Tuning a helical minibinder against Thoeris protein ThsB

The starting design is a 79-residue minibinder that lays two helices against the TIR-like domain of ThsB, a protein from a bacterial antiphage system. All structures here are models, so every effect on binding is a prediction, not a measurement.

Target sequence: MTKRQVFFSFHYDNDNWRAGQVRKMGKVDSSSTFSDNDWEEVKEKSESKIKEWIDEQLNKRSCLVVLIGEKTANRKWINYEIKKAYELNKGIVGIYIHKLKNSSGEQDNKGENPFDYLILKGEKLSKNVKCFDSGYSSSKYVYSDIKDNIEDLIEHGIEHKPPTW

Starting binder: NLEEAAEKAFDQLVYIFFTSNLSDDAFDVAMDVLDDIEDEGMTPEEVLAEFKEHGIDLSNPKYREAYEVLKKVAEKFNQ

Computed backbone of the complex, before any changes:
């Protein structure tokens, strides 16, 4: 079976170690995502070039997957990625990753839902976006729980896209 | 306890694989082995066999370090 092509959106400095764990689950194809060397090069460029790169990467993908940590909500570029995915009629889902450990072995507190910060056609986007939040407290079991559910979550998001105007 | 040992092994494997840029496929094998140790038990010899069967090159000291993490947890679950 061909893996879904997804765009991972996350707070790089806070959550790159957690995002790496999700990528290593091997359930999706995300090799051209925000955390790659190409994104680091784009970050040194003007806003217009950053938007162009994000737009190009999102066009190649079926679904935006927002990896939700403690500091993810209401970030400028994450908001841009969410709005662009909506405009391009892509699947959109969220995954809470705060219980995965960072490189220092620390779990974070649950952050706000980033989809609450986008009002599209008078309605919070969060009303129409499914987020997965593992019930386990142990990072190992959270990892396994996400791994077991991520494909179904993404298929759901692709099949039940937020309404566009 | 055994649950804590499995979680510690998980943390150690993530660290080894990420700081050494080891392959995604090898990481998946390591995670499957850890699950099998928890669910049904494995001997160190069985752990080694799984690594070799999936082509994990144990002449690489970082893959050997990952094997040693799994060997130790396998030994604990067999006590």
């Amino acid at each position: 079976m061909t893996k879904r092509q997804v765009f991972f959106s996350f707070h790089y400095d806070n959550d790159n170690w957690r995002a790496g764990q999700v990528r290593k689950m091997g359930k999706v194809d995300s090799s051209s995502t925000f955390s790659d060397n190409d994104w680091e090069e784009v970050k040194e460029k003007s806003e217009s070039k950053i938007k162009e790169w994000i737009d190009e990467q999102l066009n190649k993908r079926s679904c935006l997957v927002v990896l939700i940590g403690e500091k993810t909500a209401n970030r400028k570029w994450i908001n841009y990625e969410i709005k662009k995915a909506y405009e391009l009629n892509k699947g959109i889902v969220g995954i809470y990753i705060h219980k995965l450990k960072n490189s220092s072995g620390e779990q974070d507190n649950k952050g706000e839902n980033p989809f609450d910060y986008l009002i599209l056609k008078g309605e919070k986007l969060s009303k129409n976006v499914k987020c997965f939040d593992s019930g386990y407290s142990s990072s190992k079991y959270v990892y396994s729980d996400i791994k077991d559910n991520i494909e179904d979550l993404i298929e759901h998001g692709i099949e039940h896209k937020p309404p566009t105007w | 306890n055994l649950e804590e040992a499995a979680e510690k092994a998980f943390d150690q494997l993530v660290y080894i694989f990420f700081t050494s840029n080891l392959s995604d496929d090898a990481f998946d094998v390591a995670m499957d082995v850890l699950d099998d140790i928890e669910d049904e038990g494995m001997t160190p010899e069985e752990v080694l066999a799984e690594f070799k069967e999936h082509g994990i090159d144990l002449s690489n000291p970082k893959y050997r370090e990952a094997y040693e993490v799994l060997k130790k947890v396998a030994e604990k679950f067999n006590q």

On binder helix 1, Glu7 and Asp11 pair with target Lys101, Phe10 rests on target Lys140 and Tyr143, and Val14, Tyr15 and Phe18 gather around target Trp17. Helix 2 runs from target Lys24 to Lys140, meeting both with acidic and hydrophobic side chains. Each trial mutates the reference, the best binder so far.

1. Leu22→Ile is paired with Asp24→Glu. Binder Leu22, in a loop, makes a backbone hydrogen bond to target Lys24, with which Asp24 forms a salt bridge. Computed binding goes down, and neither mutation is kept. The backbone bond survives, but Glu24 pairs with target Lys3 while still touching Lys24. The longer acid may overshoot its original partner, though Ile22 could also be responsible.

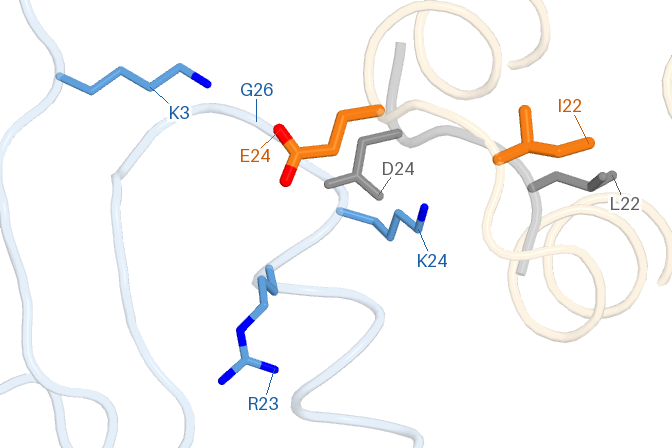
Asp24→Glu and Leu22→Ile near target Lys3 and Lys24, with old side chains gray, new ones orange and target residues blue. Only one of the repeated predictions is pictured each time, with dashes for its possible hydrogen bonds; some don't hold up in repeat predictions, and the text doesn't count them.

2. Glu7→Asp comes with Met31→Phe. Besides pairing with target Lys101, Glu7 hydrogen-bonds to target Ser138 and Ser139; Met31 lies on target Tyr143. The variant is a better predicted binder and becomes the reference. Asp7 keeps Lys101 and Ser138 and bonds to the target backbone at Ser139 and Lys140, while Phe31 spreads over target Lys140, Tyr143 and Ser144. Either a snugger polar fit or broader packing could explain the gain.

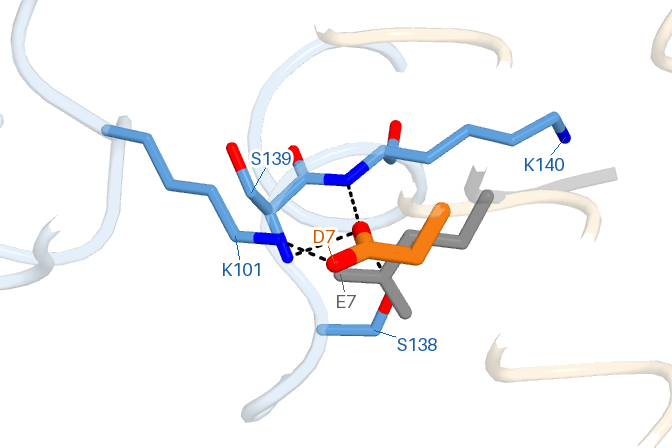
Glu7→Asp beside target Lys101, Ser138, Ser139 and Lys140.

3. Glu3→Lys and Phe10→Leu alter helix 1, where Glu3 leans on target Tyr141 and Phe10 covers target Ser139, Lys140 and Tyr143. Computed binding falls sharply, so the reference stands. No reliable bound arrangement emerges. Leucine may fill the ring's space poorly, or the new lysine may be repelled by target Lys140.

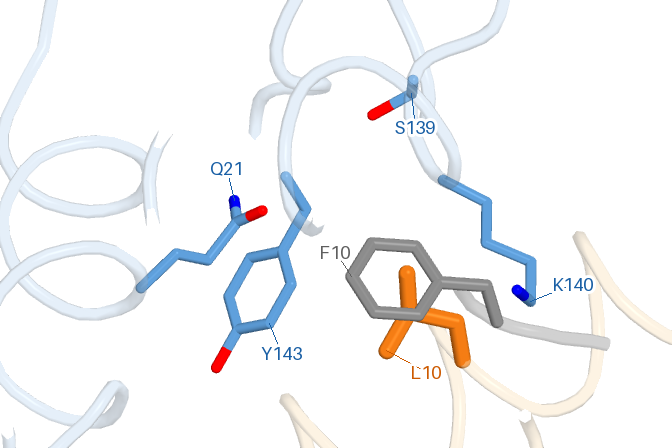
Phe10→Leu with target Gln21, Ser139, Lys140 and Tyr143.

4. Ala6→Gly is combined with Asp24→Glu. Ala6 only grazes target Lys140, while Asp24 pairs with target Lys24. This is a much poorer predicted binder and is dropped. Glu24 again turns to target Lys3, and binder Asp7 loses its bonds to target Lys101 and the Lys140 backbone. Glycine may loosen helix 1, but its effect cannot be separated from that of Glu24.

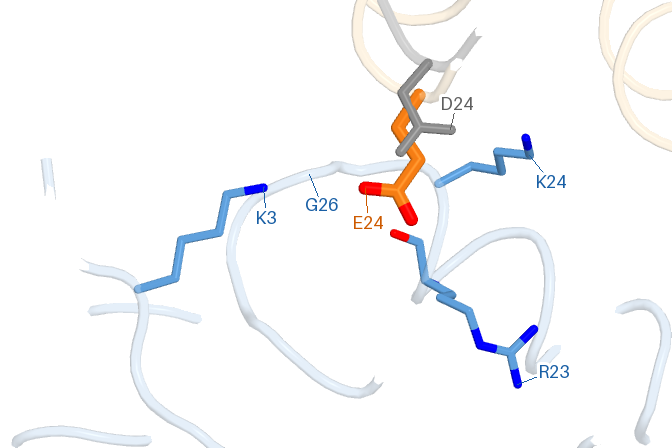
Asp24→Glu near target Lys3, Arg23, Lys24 and Gly26.

5. Phe17→Tyr accompanies Asp28→Val. Phe17 brushes target Lys24, and Asp28 forms a salt bridge with target Lys147. The pair is predicted to be harmful and is discarded. Tyr17 remains peripheral, Val28 only skims target Lys24, Met25 and Gly26, and binder Asp32 takes over Lys147. Valine's modest reach and weak helix preference may matter, as may the added hydroxyl.

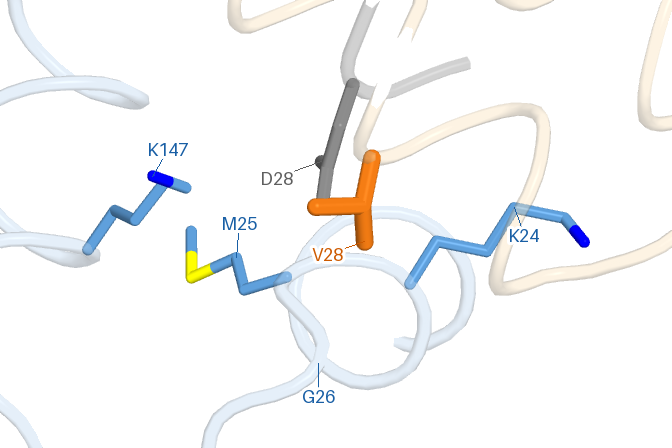
Asp28→Val with target Lys24, Met25, Gly26 and Lys147.

6. Asp28→Trp, on its own, replaces the same partner of target Lys147. Computed binding goes up, and Trp28 joins the reference. It hydrogen-bonds to the backbone of target Lys24, although binder Leu22 loses its bond to that residue and binder Asp11 its salt bridge to target Lys101. The indole offers both a broad face and an NH donor, which apparently outweigh these losses and the Lys147 pairing.

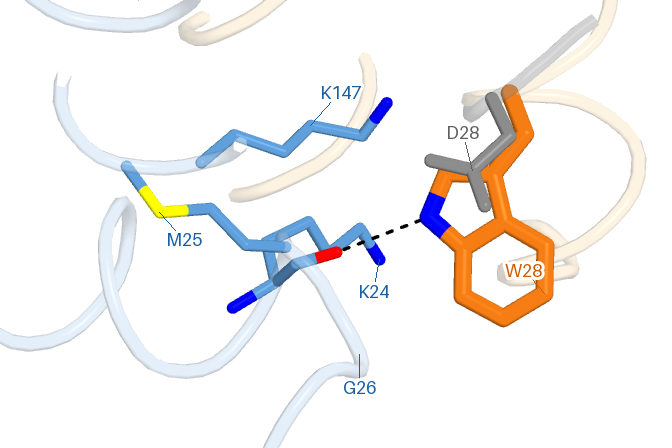
Asp28→Trp with target Lys24, Met25, Gly26 and Lys147.

7. Glu3→Val and Phe10→Asp change the residues resting on target Tyr141 and on target Lys140 and Tyr143, respectively. The combination is predicted to be very harmful and is set aside. The binder finds no convincing placement. A small carboxylate, costly to shield from water, is probably a poor substitute for a packed ring, though Val3 may contribute.

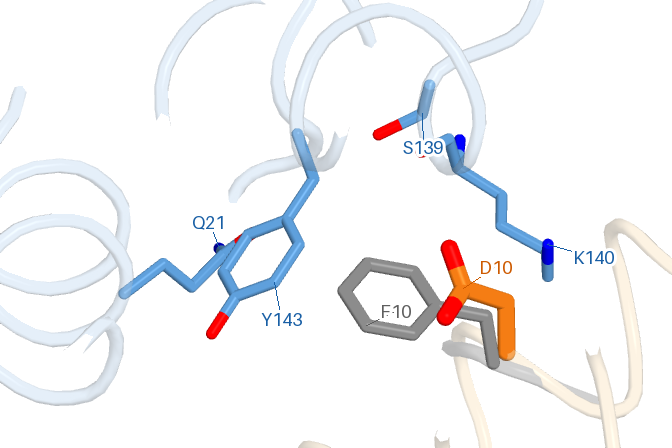
Phe10→Asp, overlaid on the reference pose, near target Lys140 and Tyr143.

8. Lys8→Asp is made with Asp11→Phe. Lys8 has no lasting target contact, and Asp11 now merely lies against target Lys101. The result is a better predicted binder, and both mutations carry forward. Phe11 settles against the target loop at Lys101, Ser103, Ser104 and Gly105, while Asp8 stays clear of the target. The added packing is a plausible cause, but a charge effect from Asp8 cannot be excluded.

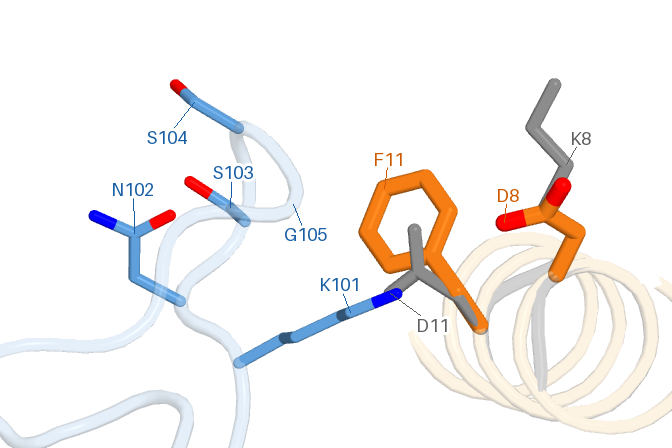
Asp11→Phe and Lys8→Asp with the target loop from Lys101 to Gly105.

9. Asp7→Arg is tested with Tyr15→Glu. Asp7 links target Lys101 to the Ser138–Lys140 stretch, and Tyr15 sits against target Trp17. Computed binding drops steeply, and both are rejected. The complex cannot be modelled with confidence. Arginine would bring positive charge to a site suited to hydrogen-bond acceptors, and glutamate would remove an aromatic contact; either might suffice.

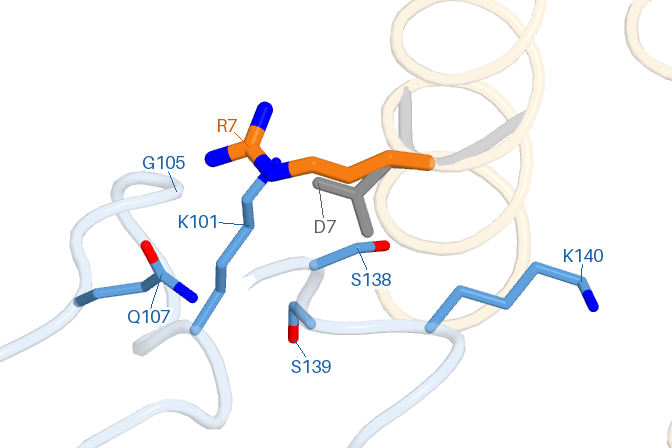
Asp7→Arg, overlaid on the reference pose, near target Lys101, Gln107 and Ser138–Lys140.

10. Phe18→Met comes with Asp24→Ser. Phe18 spans target Trp17, Gly20, Gln21 and Lys24, the last also Asp24's partner. The variant is a far poorer predicted binder, leaving the reference unchanged. Met18 reaches only Trp17 and Gly20, Ser24 hardly meets Lys24, and binder Phe27 and Trp28 lose their packing and hydrogen bond there. Together the mutations seem to release the grip on that lysine.

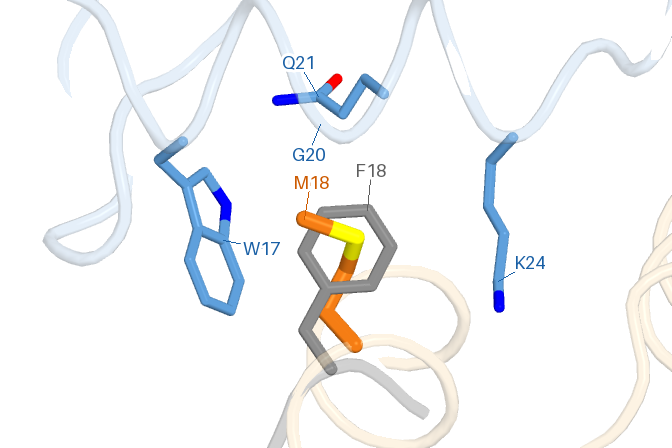
Phe18→Met with target Trp17, Gly20, Gln21 and Lys24.

11. Asp7→Glu restores the starting residue at the position bonded to target Lys101 and Ser138–Lys140. Computed binding goes down markedly, so Asp7 stays. Glu7 makes the same polar bonds, while binder Phe11 slips off target Ser104. The contacts explain little, but the extra methylene may strain the fit. This suggests that Asp7 contributed to the gain in trial 2.

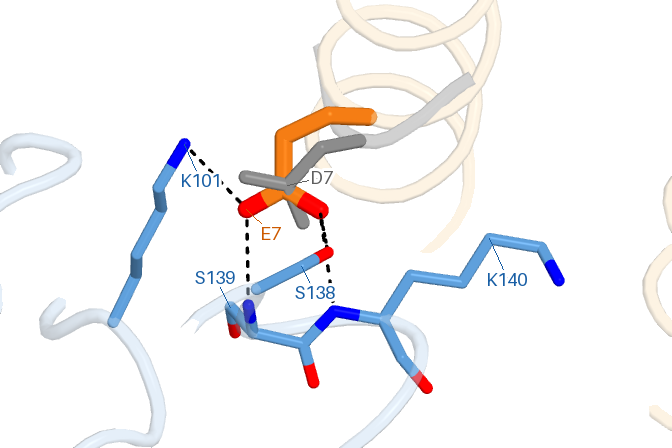
Asp7→Glu beside target Lys101, Ser138, Ser139 and Lys140.

12. Asp24→Arg reverses the charge on the residue paired with target Lys24. It is predicted to be strongly harmful and is not adopted. No dependable pose is found. Repulsion from Lys24 is a likely factor, and the earlier variants carrying glutamate or serine fit a preference for a short acid here.

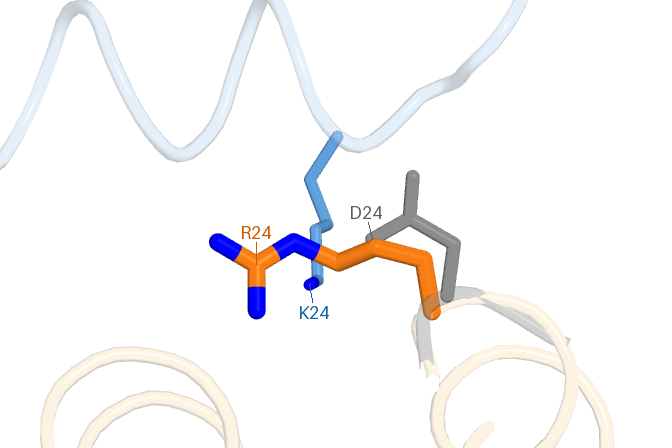
Asp24→Arg, overlaid on the reference pose, beside target Lys24.

13. Tyr15→Leu exchanges the ring lying against target Trp17 for an aliphatic side chain. This gives a much poorer predicted binder, and Tyr15 remains. Leu15 still touches Trp17, though binder Phe11 loses target Ser104. Hydrophobic contact alone appears insufficient; a flat aromatic ring may match the indole better.

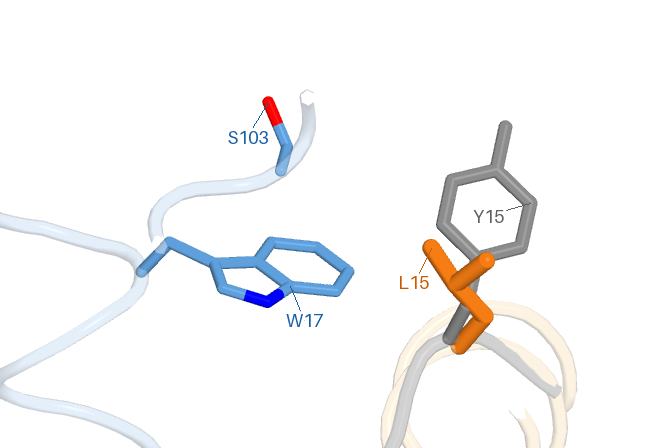
Tyr15→Leu with target Trp17 and Ser103.

14. Val14→Ile adds a carbon to the side chain nestled against target Trp17 and Gln21. Computed binding declines substantially, and valine is retained. Ile14 keeps both neighbors, but binder Phe11, Trp28 and Phe31 each give up a contact as Trp28 gains others. The extra bulk may shift the whole binder on its site.

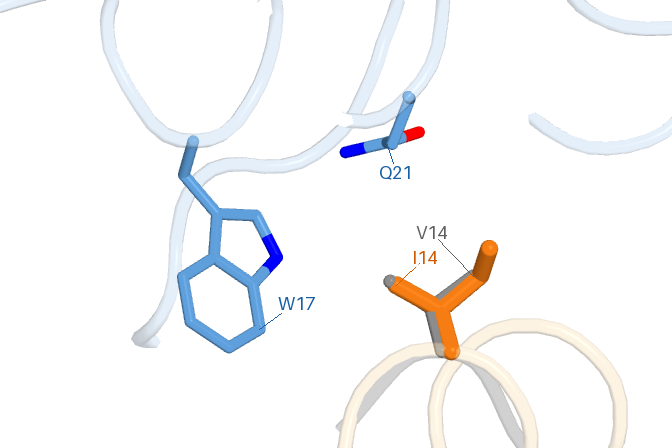
Val14→Ile against target Trp17 and Gln21.

15. Asp7→Tyr puts an aromatic residue at the position that bonds to target Lys101 and Ser138–Lys140. The mutation is predicted to be very harmful and is left out. The model yields no trustworthy docking. Tyrosine lacks the charge and, like glutamate and arginine, is probably too long for this niche.

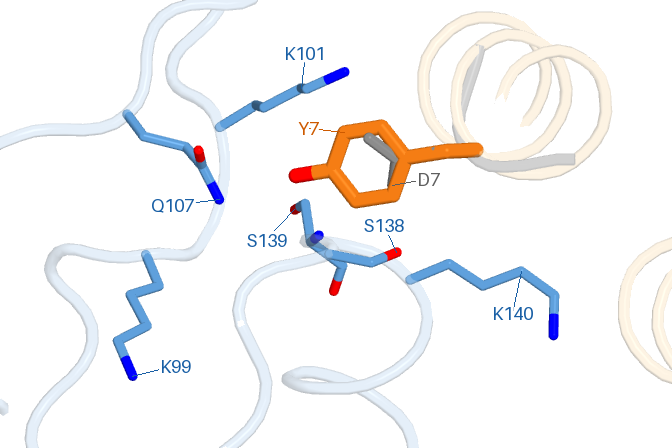
Asp7→Tyr, overlaid on the reference pose, near target Lys99, Lys101 and Ser138–Lys140.

16. Phe10→Arg replaces the ring packed against target Lys140 and Tyr143. Computed binding plunges, and the reference holds. The binder's position becomes uncertain. Every variant lacking Phe10 has behaved this way, suggesting that the site needs a broad, uncharged ring.

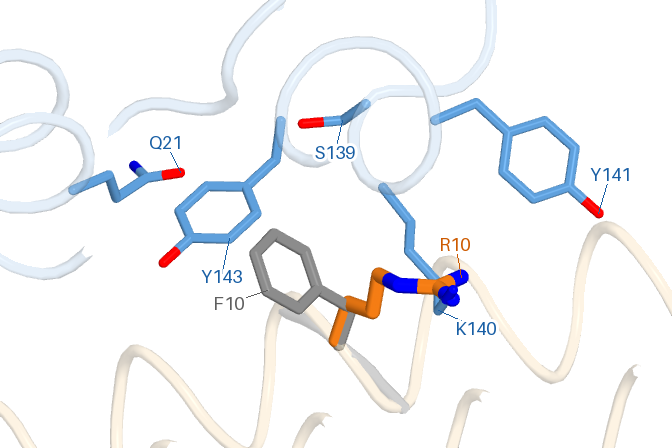
Phe10→Arg, overlaid on the reference pose, near target Lys140, Tyr141 and Tyr143.

The best design comes from trial 8 and carries Glu7→Asp, Lys8→Asp, Asp11→Phe, Asp28→Trp and Met31→Phe. It is a far better predicted binder than the start, with a confidently modelled interface.

Final binder: NLEEAADDAFFQLVYIFFTSNLSDDAFWVAFDVLDDIEDEGMTPEEVLAEFKEHGIDLSNPKYREAYEVLKKVAEKFNQ

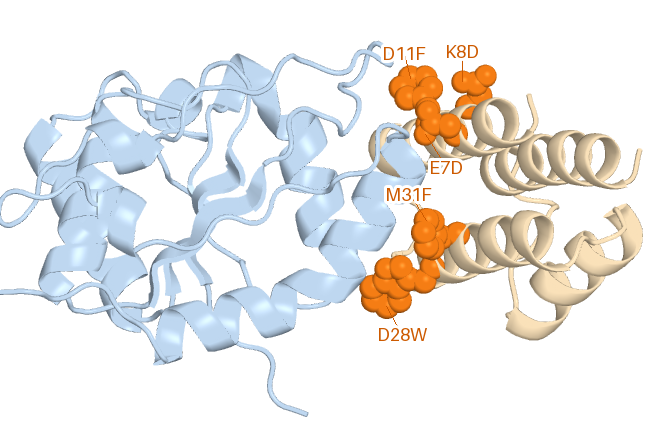
The whole final complex, with the target pale blue, the binder pale orange and side chains that differ from the start as orange spheres.

For this target, the predictions favor short acids set among aromatic rings. Binder Asp7 fits between target Lys101 and Ser138–Lys140, and Asp24 pairs with target Lys24. Binder Phe10 and Phe31 cover target Lys140 and Tyr143, while a compact Val14 and the rings of Tyr15 and Phe18 surround target Trp17. Binder Phe11 suits the target loop at Lys101–Gly105, and Trp28 the backbone at Lys24–Gly26, although Phe11, Phe18 and Phe31 were never varied alone. Binder Leu34, Asp35 and Glu38 also hold target Lys140 but remain untested. The models argue against lengthening either short acid, placing positive charge at binder positions 7, 10 or 24, enlarging Val14, or giving up the rings at 10 and 15.